# Fitting a minibinder to leucyl/phenylalanyl-tRNA--protein transferase

The surface this binder covers takes in an exposed strand edge, a largely hydrophobic pocket, and a surrounding rim of helices and loops dotted with charges. It belongs to leucyl/phenylalanyl-tRNA--protein transferase from Leptospira borgpetersenii serovar Hardjo-bovis. The 77-residue minibinder meets it with two helices, several loops and a short C-terminal strand.

Target sequence: MKDFSDFFRNPHIWDREIVAVGGDLSPERLLYAYKNGIFPWSDQPILWYCLDPRGIFDLNKLHISKRLKRKINQKRYTITFNRAFEQVMRCCAYRPGEETWITDLFIKSYTEFHKLGYAHSIEVWDENGNLGGGVYGVAIGNFFAGESMFSFISDFGKIGLFHLFEALKKDQFTLFDTQQLNIVTLCLGAYQIPKKEYLRRLESAVASGKKWNPLRTVF

Starting binder: SDFFIREMQKNPEALKLLIRLAELAVEQDVDDPEDLEKKARELMKEPEFKDLFAGQDLDDVVNKILDRHGGHIVVKF

Predicted starting complex, target first:
Amino acid sequence: MKDFSDFFRNPHIWDREIVAVGGDLSPERLLYAYKNGIFPWSDQPILWYCLDPRGIFDLNKLHISKRLKRKINQKRYTITFNRAFEQVMRCCAYRPGEETWITDLFIKSYTEFHKLGYAHSIEVWDENGNLGGGVYGVAIGNFFAGESMFSFISDFGKIGLFHLFEALKKDQFTLFDTQQLNIVTLCLGAYQIPKKEYLRRLESAVASGKKWNPLRTVF
Amino acid sequence: SDFFIREMQKNPEALKLLIRLAELAVEQDVDDPEDLEKKARELMKEPEFKDLFAGQDLDDVVNKILDRHGGHIVVKF
């Protein structure tokens, strides 16, 4: 693995959340960053973050409302993985009248990361075959980092997350990173841990460096 | 706007509001955006939170808390 330790501040000892400015979103830099608890969250300039505390899910302690459970049991949708990665990112970037960190640079860079087997999407299709919701993120070994989620049809993003959680549990993933808290992830059971504990767990989770293949495991 | 939730979490009182909203939602088994919006607006009127977003467009604040963008949900993890 290419070494970027001269570019990033060491997250184990650096006490600020921004650990680097600039560089590029090359697959090698992204891979190094995610393995060290670092993620990019802007363009022009690129800002690289390692948060303290860090948001996570425990895949065995999720909260799913009765209302959402009924929709999941009705199965009025189809789930796929990696069928439309670029489109999922563009849907997550679609914010009429607003700016987003999901720029053309991010989409191009993460599409390349996806082609290399590190970035993944889950798609939720309605009964007419339209893309109604989705999630994309990064998988390295037994580590998954959620990046963004959209719902064009009510609850389809959360339905996508639920099926993603089930696939990750089946494949024995040990750490799901949600970086920060927000109301959607909090209501699903996200919580924070200290950065020191996060980095310890991350080291174990990424150790194999294996590429995730969800199509083998969905059934 | 992408940083709104991050900056809100650095404010201890704003973080309390977010966590309290999620706690109420889980306790009451509520997760649809319309019911969450109602609860958020109720919390923002409580004495602890009533001045927290003074001078801001409360409709805009609520939309950002709910991750609502142009009438649909987009979440940054």

Nothing here has been assayed: the structures and all effects on binding are computed predictions. Each candidate makes one substitution in the running best, initially the starting binder, and is compared with it.

## The C-terminal strand and the second helix

If we put leucine in place of the binder's Phe77, does binding go down? No, it is predicted to hold steady. Leucine keeps the backbone hydrogen bond to the target's Glu147 but no longer reaches Val135, Leu161, Thr178 or Thr185 in the pocket. New hydrogen bonds from the binder's N-terminal end may compensate. Phenylalanine stays.

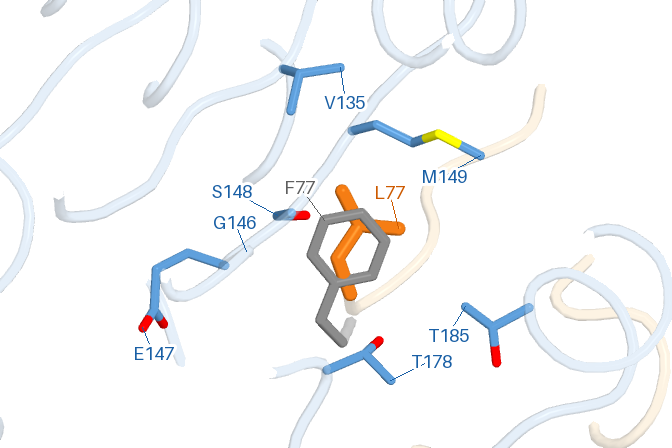
Leucine (orange) in place of the binder's Phe77 (gray), with target residues including Val135, Glu147 and Met149 in blue. Each close-up shows one of several predicted models, with close polar atoms joined by dashes; the text follows the consensus of the predictions, so the two can differ.

Is binding diminished with tryptophan in place of the binder's Lys76? Yes, the prediction is weaker. Lysine lies against the target's Trp41 and Trp101, whereas the bulky indole leaves Trp41 and meets Arg95 and Thr100. The binder's Asp2 also loses its salt bridge to that arginine, which may contribute to the drop.

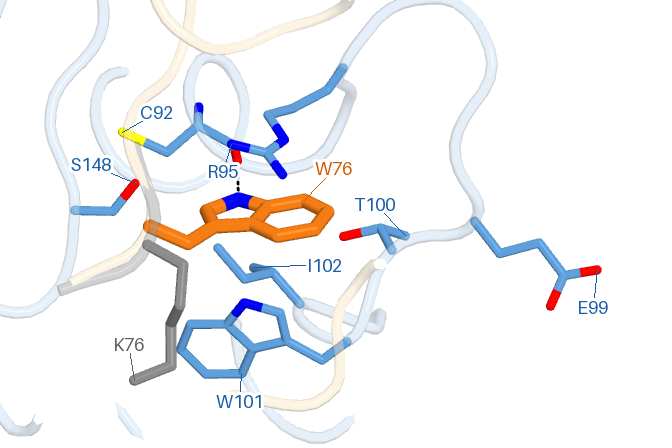
Tryptophan in place of Lys76, near the target's Cys92, Arg95 and Trp101.

What happens when the binder's second helix carries leucine in place of Val26? Predicted binding stays level. Both side chains touch the target's His63 and Cys187, so the extra carbon appears to add little.

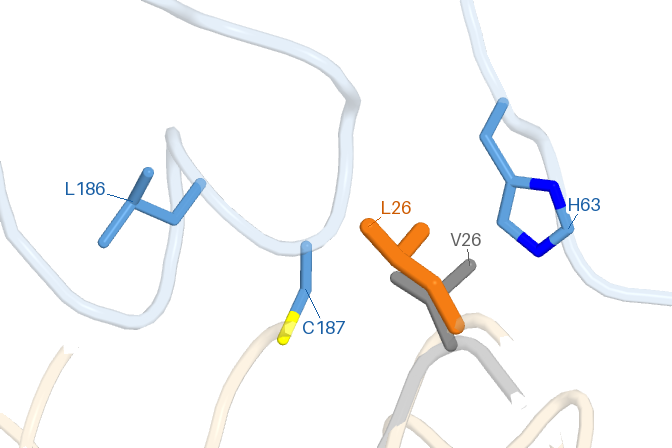
Leucine in place of Val26, beside the target's His63 and Cys187.

Does binding fall with tyrosine in place of Val75 on the binder's strand? No, it holds steady in the model. The ring adds contact with the target's Asn182 and Thr185, while hydrogen bonds to Ser148 and Met149 persist. Those bonds come from the binder's backbone, which may explain why either side chain serves.

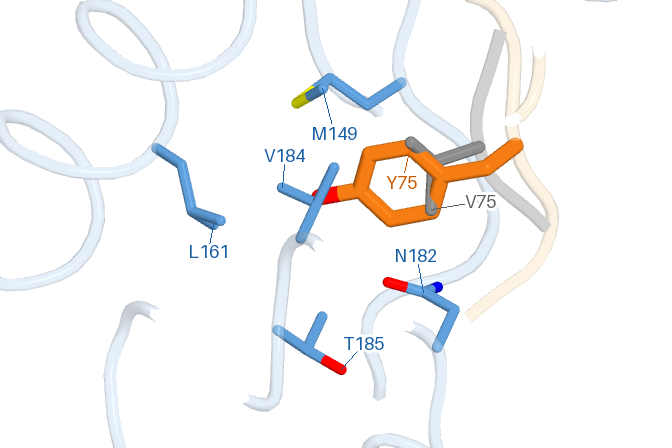
Tyrosine in place of Val75, among the target's Met149, Asn182, Val184 and Thr185.

## The first helix and the C-terminal region

Is binding diminished with histidine in place of Phe3 in the binder's first helix? No, it is predicted to be enhanced, and this candidate becomes the running best. Either ring rests against the target's Trp41, and the binder's Lys76 now hydrogen-bonds to the target's Gln179. A smaller, more polar ring may let the neighborhood settle better, though its own contacts do not explain the gain.

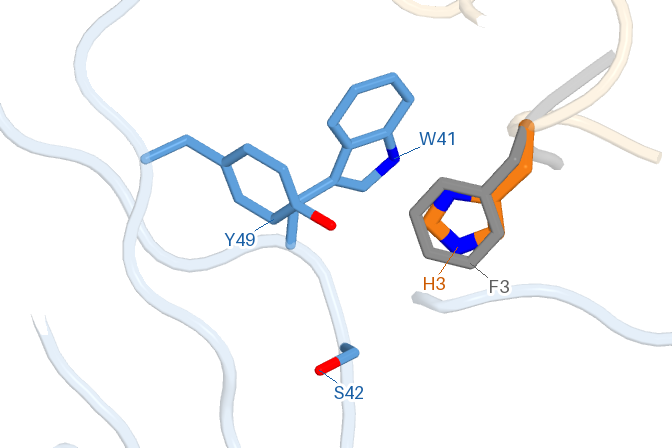
Histidine in place of Phe3, near the target's Trp41, Ser42 and Tyr49.

What happens with asparagine in place of His69, in the loop before the binder's strand? Modelled binding deteriorates. Histidine leans on the target's Arg95 and Glu98 and hydrogen-bonds to the glutamate. Asparagine, probably too short to span the gap, makes no lasting contact with the target.

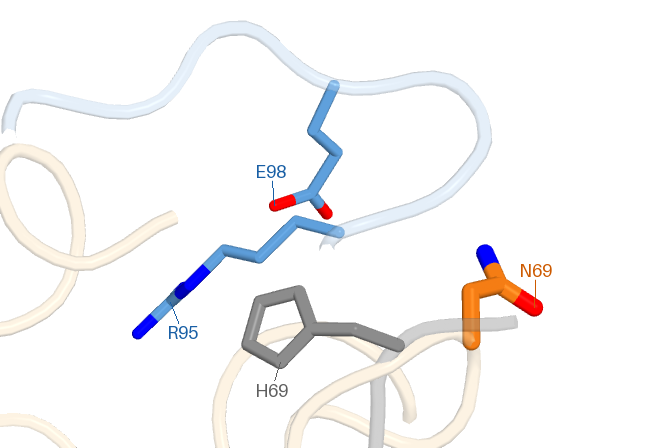
Asparagine in place of His69, with the target's Arg95 and Glu98.

If we put arginine in place of the binder's His69, does binding go down? No, it is expected to hold steady. Arginine reaches the target's Glu98 and forms a salt bridge, but also brings its positive charge close to Arg95. Attraction and repulsion may roughly cancel, and histidine stays.

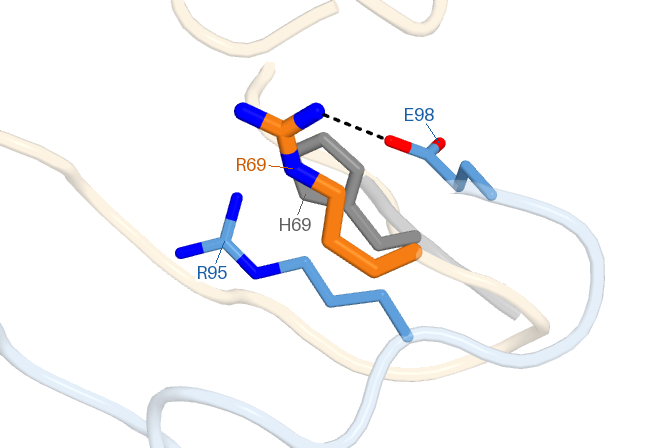
Arginine in place of His69, with the target's Arg95 and Glu98.

Is binding weaker with glutamine in place of Ile73 on the binder's strand? No, the model leaves it undiminished. Both residues pair with the target's Ser151 from backbone to backbone, a bond that a polar residue can supply as readily as a hydrophobic one.

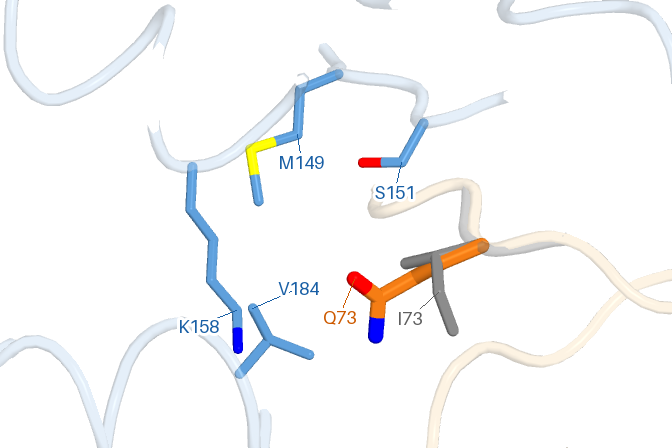
Glutamine in place of Ile73, near the target's Met149, Ser151 and Lys158.

What does leucine in place of Phe77 do now that the binder carries His3? Predicted binding deteriorates. Leucine touches the target's Leu161 this time, but lacks the ring's contacts with Val135, Phe176 and Thr185. The binder's Leu18 also parts from the target's Ile183 and Leu186. The cost of a less completely filled pocket seems to depend on the rest of the interface.

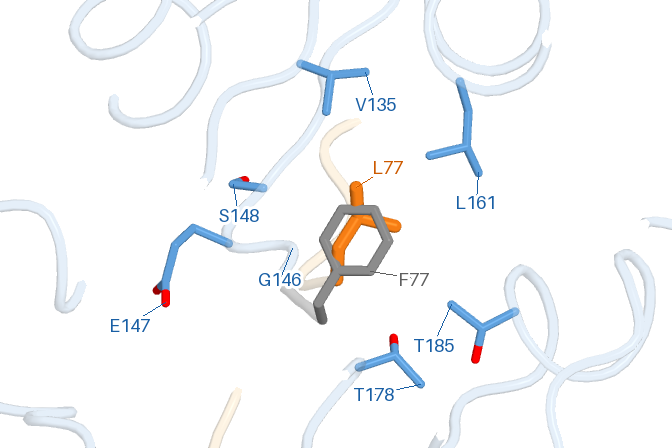
Leucine in place of Phe77, among the target's Val135, Leu161, Thr178 and Thr185.

## The N-terminus, the helices and the acidic loop

Does binding go down with lysine in place of the binder's Ser1? Yes, it drops in the model. Serine has no stable partner, while lysine touches the target's Glu98 and Glu99 and hydrogen-bonds to the latter's backbone. That looks favorable locally, so the cost may lie elsewhere, perhaps in the binder's Leu18 again losing its hydrophobic contacts.

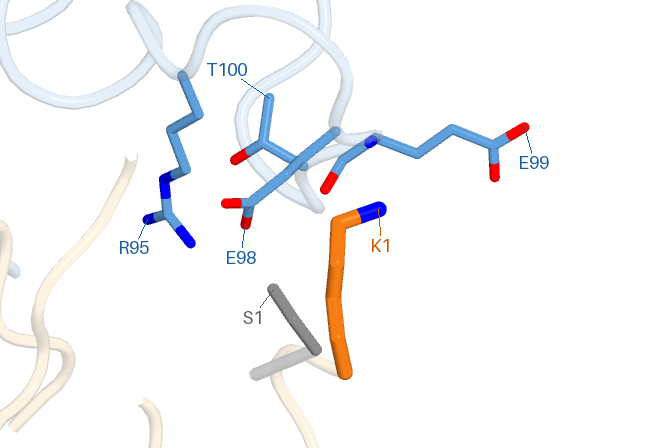
Lysine in place of Ser1, near the target's Arg95, Glu98 and Glu99.

Is binding diminished with asparagine in place of Asp29 in the binder's acidic loop? Yes, and the predicted loss is large. Aspartate sits against the target's Ser65 and Lys66 and hydrogen-bonds to the lysine's backbone. Asparagine still touches Lys66, but loses both that bond and the serine contact. Since the two side chains are similar in size, the negative carboxylate probably matters beside this basic stretch.

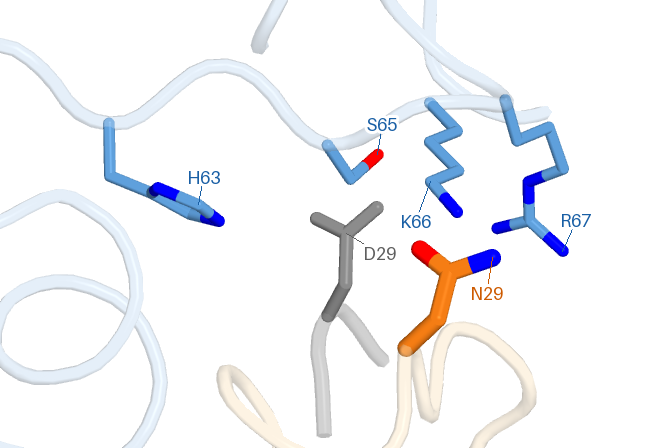
Asparagine in place of Asp29, beside the target's Ser65, Lys66 and Arg67.

What happens when the binder's first helix carries arginine in place of Lys10? Computed binding deteriorates. Both form a salt bridge with the target's Glu17, so the local contact does not explain it. Farther away, the binder's Leu18 loses touch with the target's Ile183 and Leu186, although that also happens in candidates that hold level.

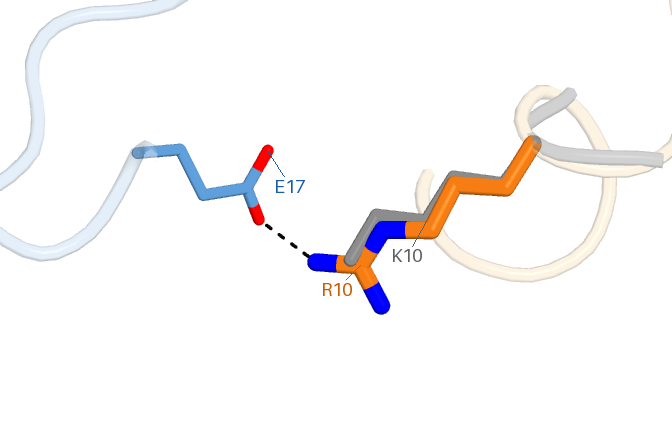
Arginine in place of Lys10, with the target's Glu17.

If we put valine in place of Ala22 in the binder's second helix, does binding fall? Yes, it is predicted to drop sharply. Both residues touch the target's Leu186, but contacts shift along the first helix, where the binder's Arg6 leaves the target's Trp41. A branched side chain, bulkier and less suited to a helix than alanine, may disturb how the whole binder sits.

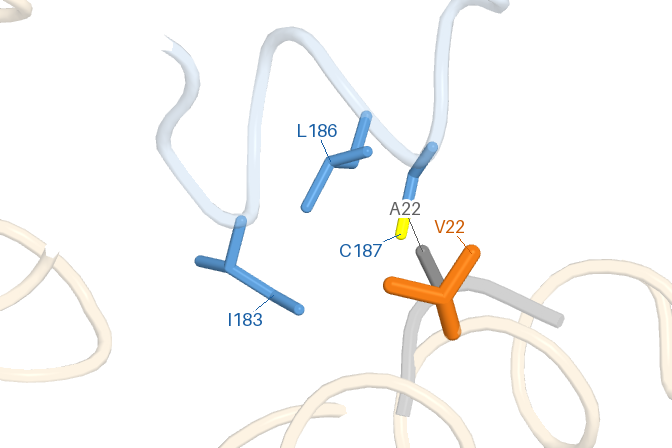
Valine in place of Ala22, near the target's Ile183, Leu186 and Cys187.

## The aromatic patch beside the strand

Is binding diminished with isoleucine in place of Val74 on the binder's strand? No, it is slightly enhanced in the prediction, and Ile74 joins His3 in the running best. Valine touches the target's Cys92 and Arg95. Isoleucine keeps Cys92 and trades the arginine for Tyr94 and Phe150, aromatic partners that plausibly suit a longer hydrophobic side chain.

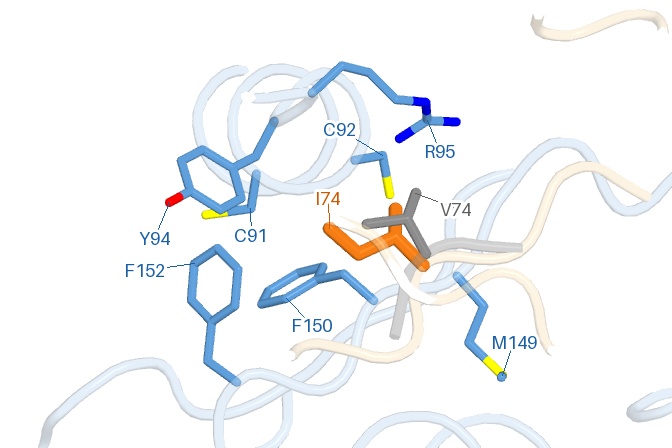
Isoleucine in place of Val74, among the target's Cys92, Tyr94 and Phe150.

What happens with alanine in place of the binder's His72, just before the strand? Modelled binding stays level. Alanine keeps contact with the target's Phe152 but gives up Tyr94 and a hydrogen bond to the backbone of Ser151. The ring apparently contributes little overall, though with no gain from removing it, histidine stays.

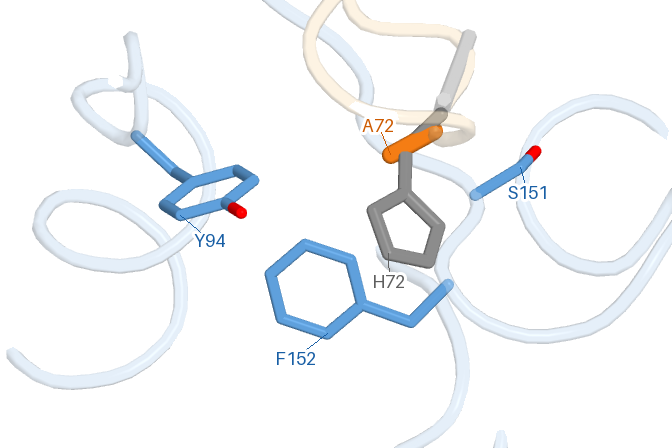
Alanine in place of His72, near the target's Tyr94, Ser151 and Phe152.

## Polar contacts around the rim

Does binding go down with arginine in place of Lys10 once the binder carries Ile74? No, this time it is predicted to hold steady. The salt bridge to the target's Glu17 is again preserved. Arginine offers no advantage in either background, so lysine remains.

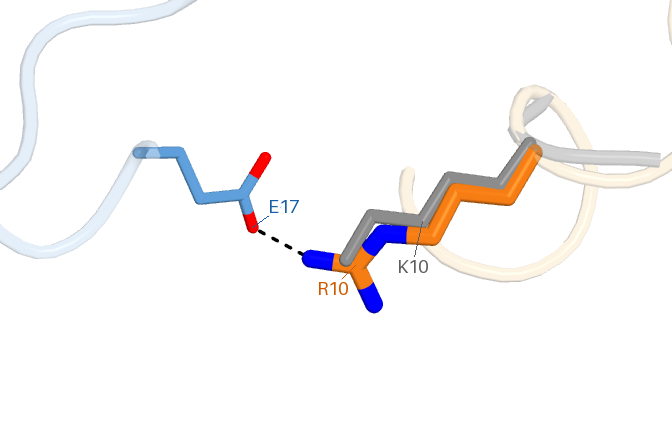
Arginine in place of Lys10, beside the target's Glu17.

Is binding weaker with histidine in place of the binder's Asp29? Yes, the model finds it diminished. Histidine keeps none of aspartate's hold on the target's Ser65 and Lys66, and the binder's nearby Asp31 loses its salt bridge and hydrogen bond to the target's Lys158. As with asparagine, the result suggests that this site prefers a small, negatively charged group.

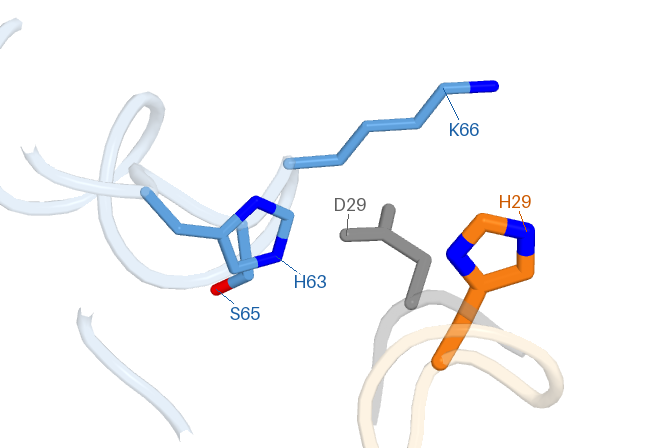
Histidine in place of Asp29, with the target's His63, Ser65 and Lys66.

What happens when the binder's first helix carries phenylalanine in place of Arg6? Binding is expected to stay level. The salt bridge to the target's Glu17 disappears, but the ring lies against that glutamate, retains Trp41 and Leu51, and adds Tyr49. Broader packing may make up for the lost charge pair. Arginine stays.

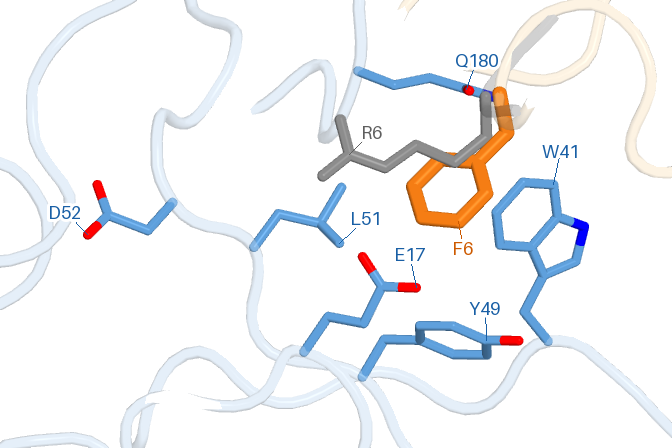
Phenylalanine in place of Arg6, among the target's Glu17, Trp41, Tyr49 and Leu51.

If we put asparagine in place of the binder's Gln9, a turn along the same helix, does binding go down? No, predicted binding goes up, making this the running best. Both amides touch the target's Leu181 and hydrogen-bond to its backbone. Elsewhere, the binder's Ile19 gains contact with the target's Leu186, and the binder's Glu7 no longer sits close to the like charge of the target's Glu17. The shorter side chain may seat the helices more comfortably.

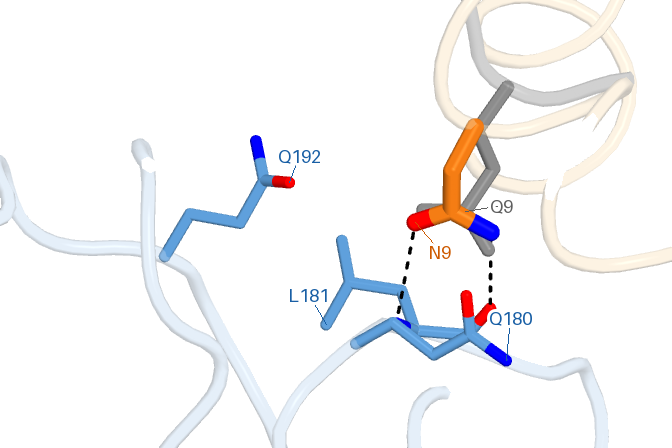
Asparagine in place of Gln9, near the target's Gln180, Leu181 and Gln192.

## The whole interface

The best design overall carries histidine in place of Phe3, asparagine in place of Gln9 and isoleucine in place of Val74. It is predicted to bind far better than the starting binder, and its interface is modelled with confidence.

Its sequence: SDHFIREMNKNPEALKLLIRLAELAVEQDVDDPEDLEKKARELMKEPEFKDLFAGQDLDDVVNKILDRHGGHIIVKF

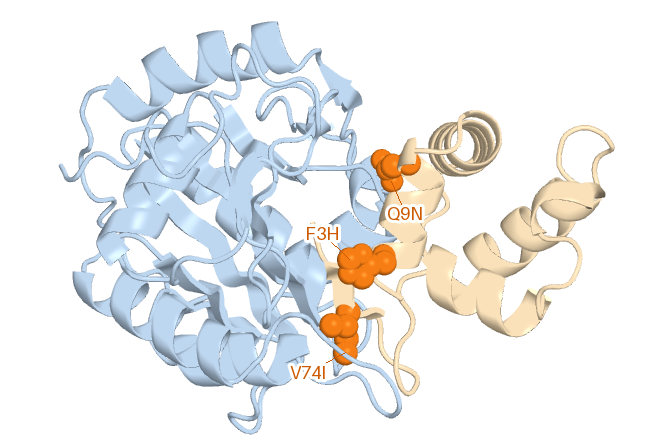
The final complex, with the target in pale blue, the binder in pale orange and the side chains that differ from the start as orange spheres.

The predictions favor a binder whose residues 73, 75 and 77 pair through their backbones with the target's Ser151, Met149 and Glu147. Along that stretch of the binder, they favor phenylalanine at 77 to fill the pocket, lysine over tryptophan at 76 and, slightly, isoleucine at 74 against the aromatic patch.

Around the rim, they favor aspartate at binder position 29, beside the target's Ser65 and Lys66, and histidine or arginine at 69 to reach the target's Glu98. On the binder's helices, compact residues fare best at three positions: histidine at 3, asparagine at 9 and alanine at 22, facing the target's Trp41, Leu181 and Leu186 respectively. Binder positions 6, 26, 72, 73 and 75 each tolerate the one alternative tried.

Above all, the predictions argue against giving up the binder's carboxylate at 29 or adding branched bulk at 22. They also disfavor lysine at 1 and asparagine at 69, while leucine at 77 and arginine at 10 are neutral at best.